Student: The target is a phosphopantetheine-binding protein from Actinomycetes: MENTLRENVAAIIGATPEEIPGDANLVYLGVGSLEMMRLVTKMRRQGITLDFSALAADPTLDAWEGHLREAVQ

The starting nanobody, numbered sequentially along its chain, is: QVQLQESGGGLVQAGGSLRLSCAASGSISSIFYVGWYRQAPGKEREFVAGILRGRTTHYADSVKGRFTISRDNDTVYLQMNSLKPEDTAVYYCAALRRRRSPGERGTFYWGQGTQVTVSS

The two are predicted to dock like this:
Amino acid sequence: MENTLRENVAAIIGATPEEIPGDANLVYLGVGSLEMMRLVTKMRRQGITLDFSALAADPTLDAWEGHLREAVQ
Amino acid sequence: QVQLQESGGGLVQAGGSLRLSCAASGSISSIFYVGWYRQAPGKEREFVAGILRGRTTHYADSVKGRFTISRDNDTVYLQMNSLKPEDTAVYYCAALRRRRSPGERGTFYWGQGTQVTVSS
């Protein structure tokens, strides 16, 4: 459950979830607008609403995991 | 620390080719990602191509089919074919170390850049 974002990002870039530092810029790792929208859509299908603009403003796993915690409250 | 040195930039006519090199030295054992980025005058730095562990490659849509990233030992290459004036930019390589433990921070190490100029 709590590892869903890290696993999805890892799949997008072809890394293992354990390798990705939480504060690395995901855009620099190849997670662009299309990949972010696909992630937002995937999470919505699972009942979780993530704001695309918030993800794009700070594209790190640390920030995105914070948004996830807010969304599931 | 990781040091990165780019080479291979220059002036080329549209339709031509260039091969950029990024040589890594220093504490390189934990680098899992190397990428190429570019910045044209008045624009933000943008992703061009990346390679994970010397095997998995990614490309910006604007360069797919024209650019190829590859790795040989501690050197990463960017082969740029069918160059267009729109490819004119300073090209930077960058490397990212993988996380080995919870809480480890990630920092991109950047080269100084190499100019690519494509004349029409």

Tutor: All structures and binding outcomes here are computed predictions, not measurements.

Student: Is the combination of L52F, L96F, R97Y and T107N an upgrade?

Tutor: Yes, a large predicted upgrade, and it becomes the running best. The pose shifts. The binder's Phe52 keeps leucine's contacts with target Ile13 and Ala15 and trades Gly14 for Glu19. Its Phe96 lies against target Pro21, Asp23 and Ala24, whereas Leu96 touched Leu29. Its Tyr97 and Asn107 make no lasting contact. Elsewhere, binder Thr56 gains a hydrogen bond to target Glu19, while binder Tyr33 loses one to the target's Tyr28 backbone. This candidate alone cannot show which mutation matters.

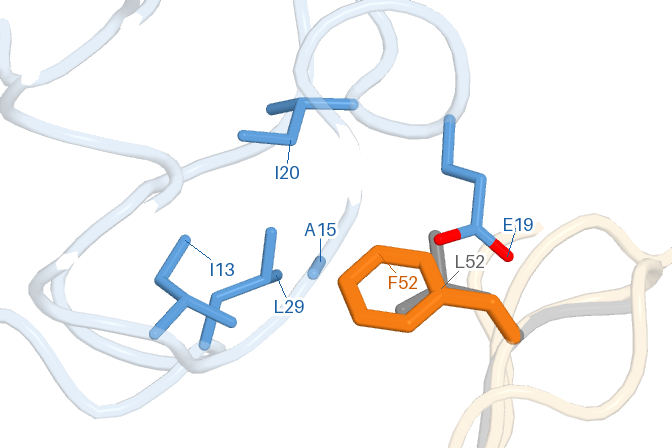
L52F, with the old binder laid onto the new pose, shows the old side chain in gray, the new in orange, and target Ile13, Ala15, Glu19, Ile20 and Leu29 in blue. In every panel, a dashed line is a polar contact in that particular model; only those that persist from model to model count as bonds in the text.

Student: True or false: the F96L variant binds less tightly than the running best.

Tutor: True, it is predicted to bind far less tightly. Restoring leucine leaves no reliable pose, so Phe96 matters in this design. Its flat ring probably covers target Pro21, Asp23 and Ala24 better than a smaller, branched side chain can.

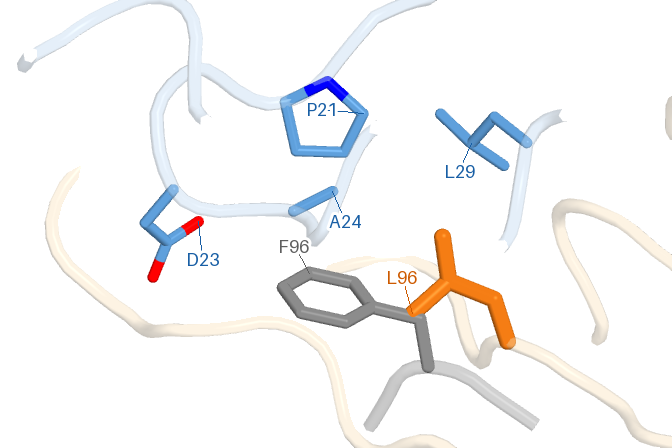
F96L is shown with target Pro21, Asp23, Ala24 and Leu29.

Student: After the F96N mutation, does binding go down?

Tutor: Yes, predicted binding drops steeply, and the binder cannot be placed with confidence. Asparagine is small and polar, and presumably cannot replace the ring's packing around target Pro21.

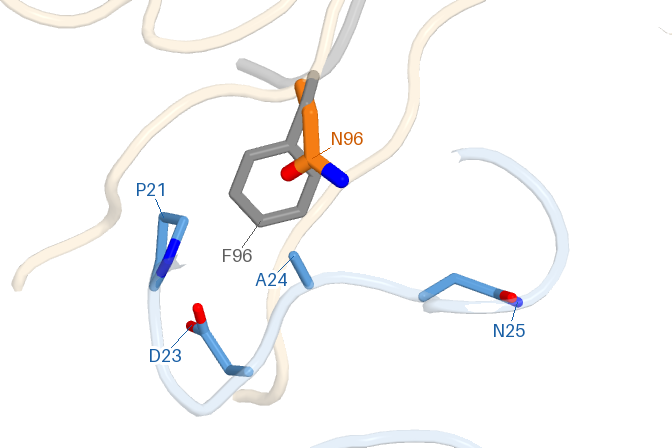
F96N is shown with target Pro21, Asp23, Ala24 and Asn25.

Student: Where does Y33V belong: stronger binder, weaker binder, or no change?

Tutor: A much weaker binder, by prediction. The binder's Tyr33 rests against target Leu29, and valine may be too short to fill that space, though the variant's pose is too uncertain to tell.

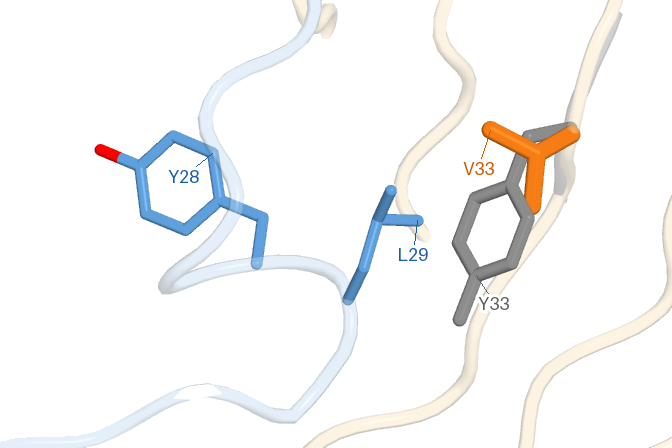
Y33V is shown with target Tyr28 and Leu29.

Student: Is R55G an upgrade?

Tutor: Yes, a predicted upgrade, and it joins the running best. Neither arginine nor glycine at this CDR2 position stays in touch with the target, so the contacts do not explain the gain.

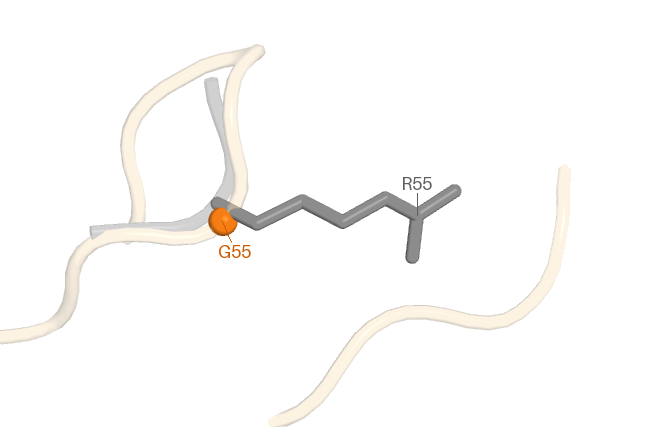
R55G is shown with no target residue near enough to draw.

Student: True or false: combining Y33G, F96D, R105N and F108L weakens binding.

Tutor: True, modelled binding is far weaker, with no dependable pose. The binder gives up aromatic rings that cover the target from Pro21 to Leu29, whereas its Arg105 only grazed target Asp23. The new Asp96 might also repel that aspartate. The individual effects cannot be separated.

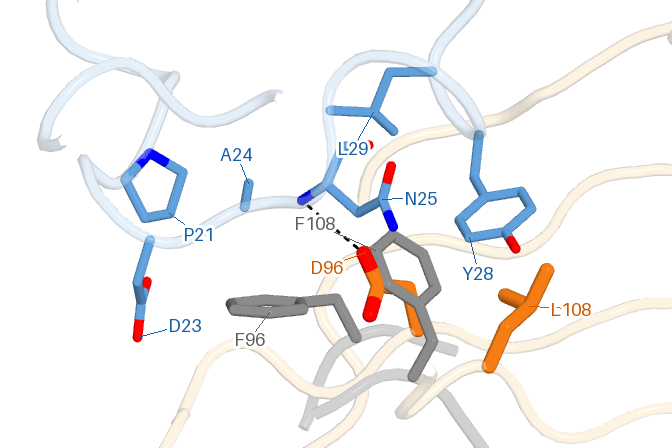
F96D and F108L are shown with target Pro21, Asp23, Ala24, Asn25, Tyr28 and Leu29.

Student: With F32Q, Y33L, F96Y and R98P, does binding fall?

Tutor: Yes, it is predicted to fall a long way. Binder Pro98 loses arginine's salt bridge to target Asp23. Binder Tyr96 hydrogen-bonds to that aspartate, and binder Arg105 gains a salt bridge to target Asp58, apparently without compensating. The binder's Leu33 still meets target Leu29, and its residue 32 still just brushes target Pro21. The lost bridge and the missing ring at 33 are both plausible causes.

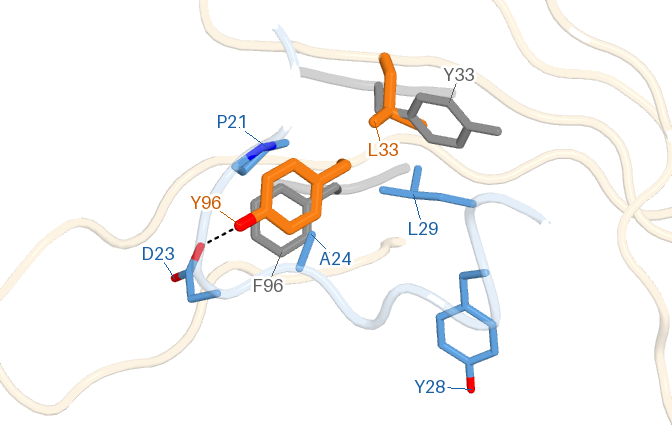
F96Y and Y33L are shown with target Pro21, Asp23, Ala24, Tyr28 and Leu29.

Student: How would you sort Y33L, T56N, R98L and N107S together: stronger, weaker, or unchanged?

Tutor: Far weaker in the prediction, and no convincing pose emerges. The mutations disturb binder Tyr33 on target Leu29, Thr56 on target Glu19 and Arg98 on target Asp23, while binder Asn107 had no steady partner. Leucine cannot form the salt bridge, but that may be only part of the cost.

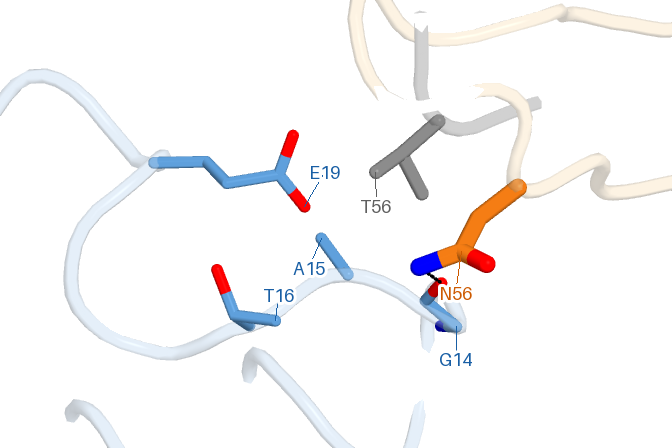
T56N is shown with target Gly14, Ala15, Thr16 and Glu19.

Student: Is the candidate with Y33L, T56N, R100S and P102R an upgrade?

Tutor: No, a large predicted downgrade. Binder Leu33 still touches target Leu29, binder Asn56 keeps the hydrogen bond to target Glu19, and binder positions 100 and 102 make no stable contact before or after. The binder's Phe52 does lose target Ile13, which hints at a poorer fit, but the contacts explain little of so large a drop.

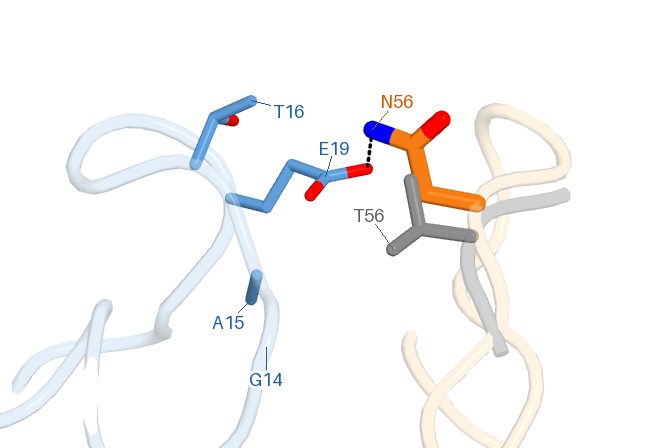
T56N appears beside target Gly14, Ala15, Thr16 and Glu19.

Student: True or false: G106K binds less tightly than the running best.

Tutor: True, computed binding is much weaker. Binder Gly106 makes a backbone hydrogen bond to target Asp23, and lysine loses it without finding a partner. Among other shifts, binder Phe96 leaves target Pro21 and Asp23 and picks up Tyr28. Glycine may permit a loop shape that a side chain disrupts.

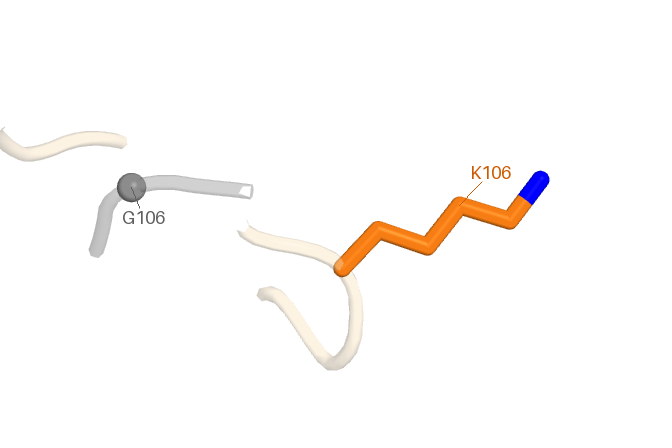
G106K is shown with the old binder laid onto the new pose and no target residue near enough to draw.

Student: Does binding go down after T56E?

Tutor: Yes, it is expected to go down sharply. Binder Thr56 hydrogen-bonds to target Glu19, whereas glutamate puts a negative charge beside it. Hydrogen bonds form to target Thr16, and binder Arg105 pairs with target Asp58, but binder Phe52 loses target Ile13. Repulsion and lost packing probably outweigh the gains.

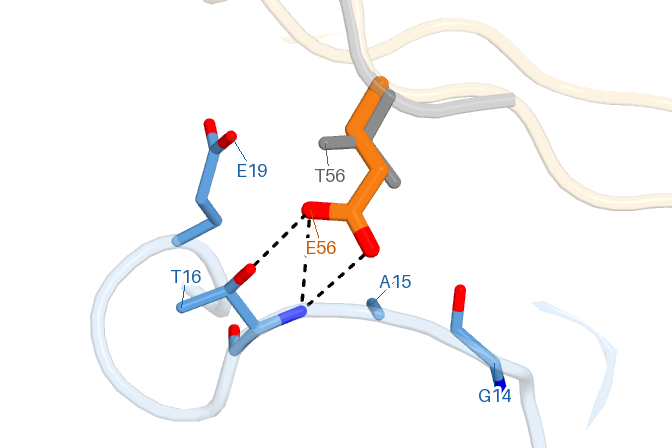
T56E is shown with target Gly14, Ala15, Thr16 and Glu19.

Student: Which bin takes G106R: stronger, weaker, or no change?

Tutor: Weaker, by a wide predicted margin. There is no trustworthy pose to inspect, but arginine, like lysine, may upset the backbone contact with target Asp23. An opposite charge near an acid does not guarantee a salt bridge.

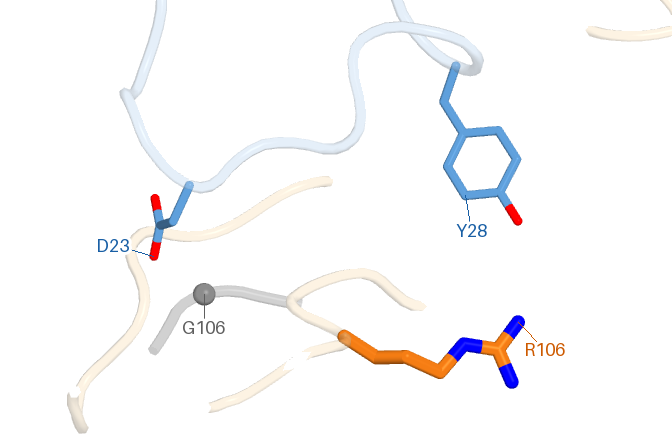
G106R, laid onto the earlier design's pose, is shown with target Asp23 and Tyr28.

Student: Is F52T an upgrade?

Tutor: No, a major downgrade in the model, which leaves the pose unresolved. Binder Phe52 spans target Ile13, Ala15 and Glu19, and threonine likely offers too little nonpolar surface for that patch.

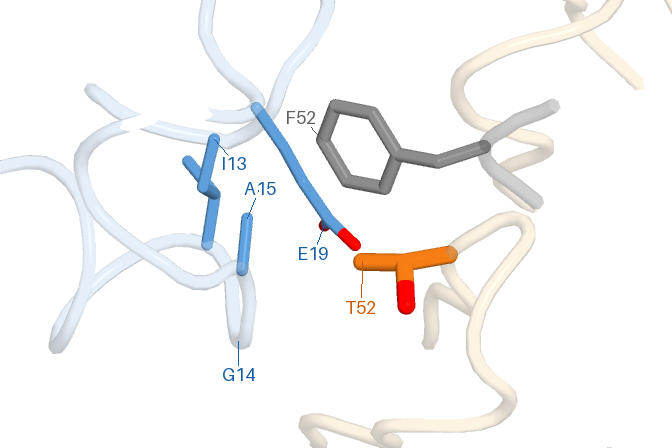
F52T is shown with target Ile13, Gly14, Ala15 and Glu19.

Student: True or false: the H58N variant binds less tightly.

Tutor: False; it is predicted to bind more tightly and becomes the running best. Binder Asn58 keeps histidine's hydrogen bond to the target's Ile13 backbone, and replaces packing against target Leu29 with a hydrogen bond to its backbone. The compact amide seems well suited to linking these parts of the target. Meanwhile, binder Thr56 gains contact with target Ala15, and binder Phe108 loses target Ala24.

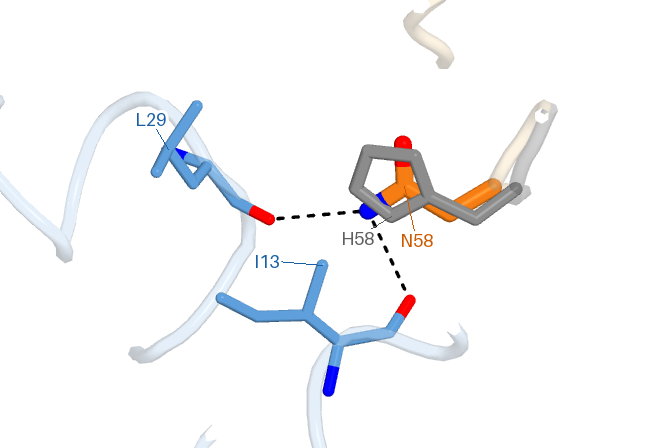
H58N is shown with target Ile13 and Leu29.

Student: After Y33I, does binding decline?

Tutor: Yes, modelled binding declines greatly. Binder Ile33 keeps target Leu29 and even reaches Pro21, as does binder Phe32, so the contacts do not account for the loss. Together with the valine result, it suggests that tyrosine's shape or hydroxyl supplies something these branched side chains lack.

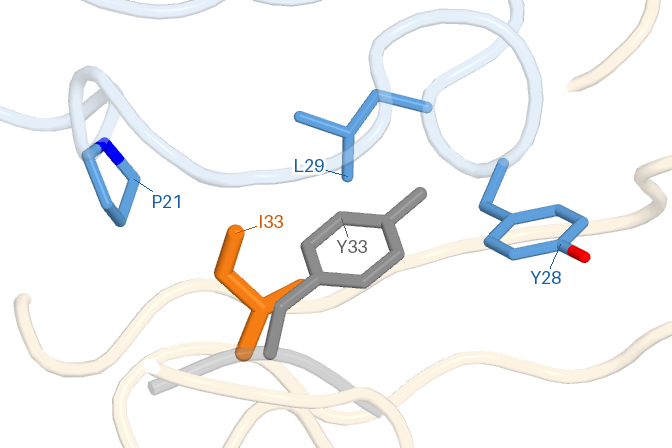
Y33I is shown with target Pro21, Tyr28 and Leu29.

Student: Sort G106Y: stronger binder, weaker binder, or no change?

Tutor: A weaker binder, as predicted by the model. The backbone hydrogen bond to target Asp23 disappears, as does binder Arg98's salt bridge to it, and the tyrosine finds no lasting contact. Again, the loop appears to prefer glycine.

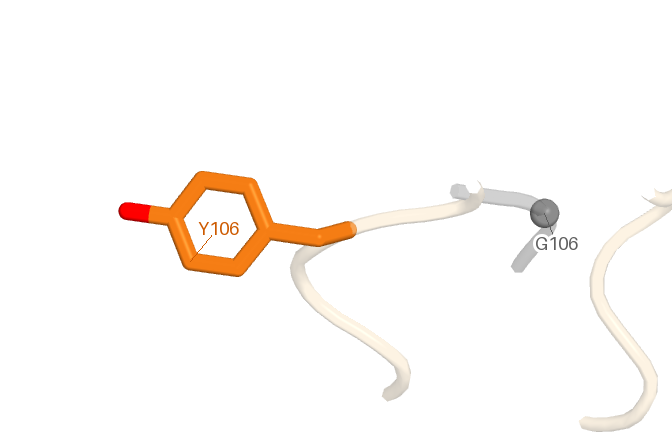
G106Y is shown with the old binder laid onto the new pose and no target residue near enough to draw.

Student: Which design comes out best overall?

Tutor: The one carrying L52F, R55G, H58N, L96F, R97Y and T107N. It has a confidently modelled interface and is predicted to bind far better than the start: QVQLQESGGGLVQAGGSLRLSCAASGSISSIFYVGWYRQAPGKEREFVAGIFRGGTTNYADSVKGRFTISRDNDTVYLQMNSLKPEDTAVYYCAAFYRRRSPGERGNFYWGQGTQVTVSS

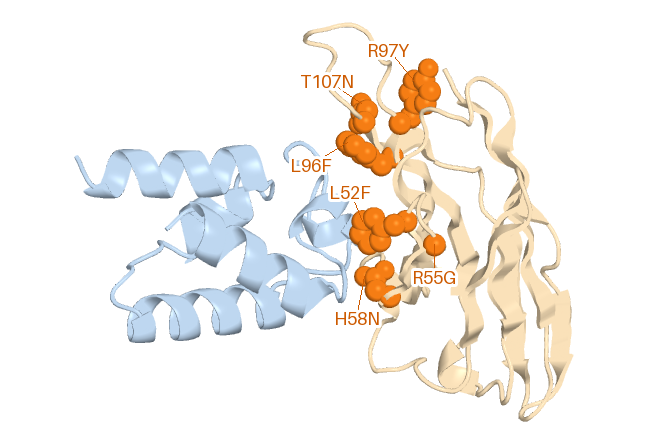
The final complex shows the target in pale blue and the binder in pale orange, with side chains that differ from the start as orange spheres.

Student: What does this target want from a binder?

Tutor: The predictions favor aromatic rings at binder positions 96, 52 and 33: phenylalanine over target Pro21, Asp23 and Ala24, phenylalanine over target Ile13, Ala15 and Glu19, and tyrosine against target Leu29. The binder's Tyr37, Phe47, Phe108 and Trp110 add contacts around target Tyr28 and Leu29, though none is tested alone.

For polar contacts, they favor the binder's neutral Thr56 beside target Glu19, its Asn58 bonding to the target backbone, and its Arg98 and Gly106 holding target Asp23. Glycine is also preferred to arginine at binder position 55, for reasons that are unclear. They argue against shrinking the rings at 33, 52 and 96, placing an acid beside target Glu19, or putting a bulky side chain at 106.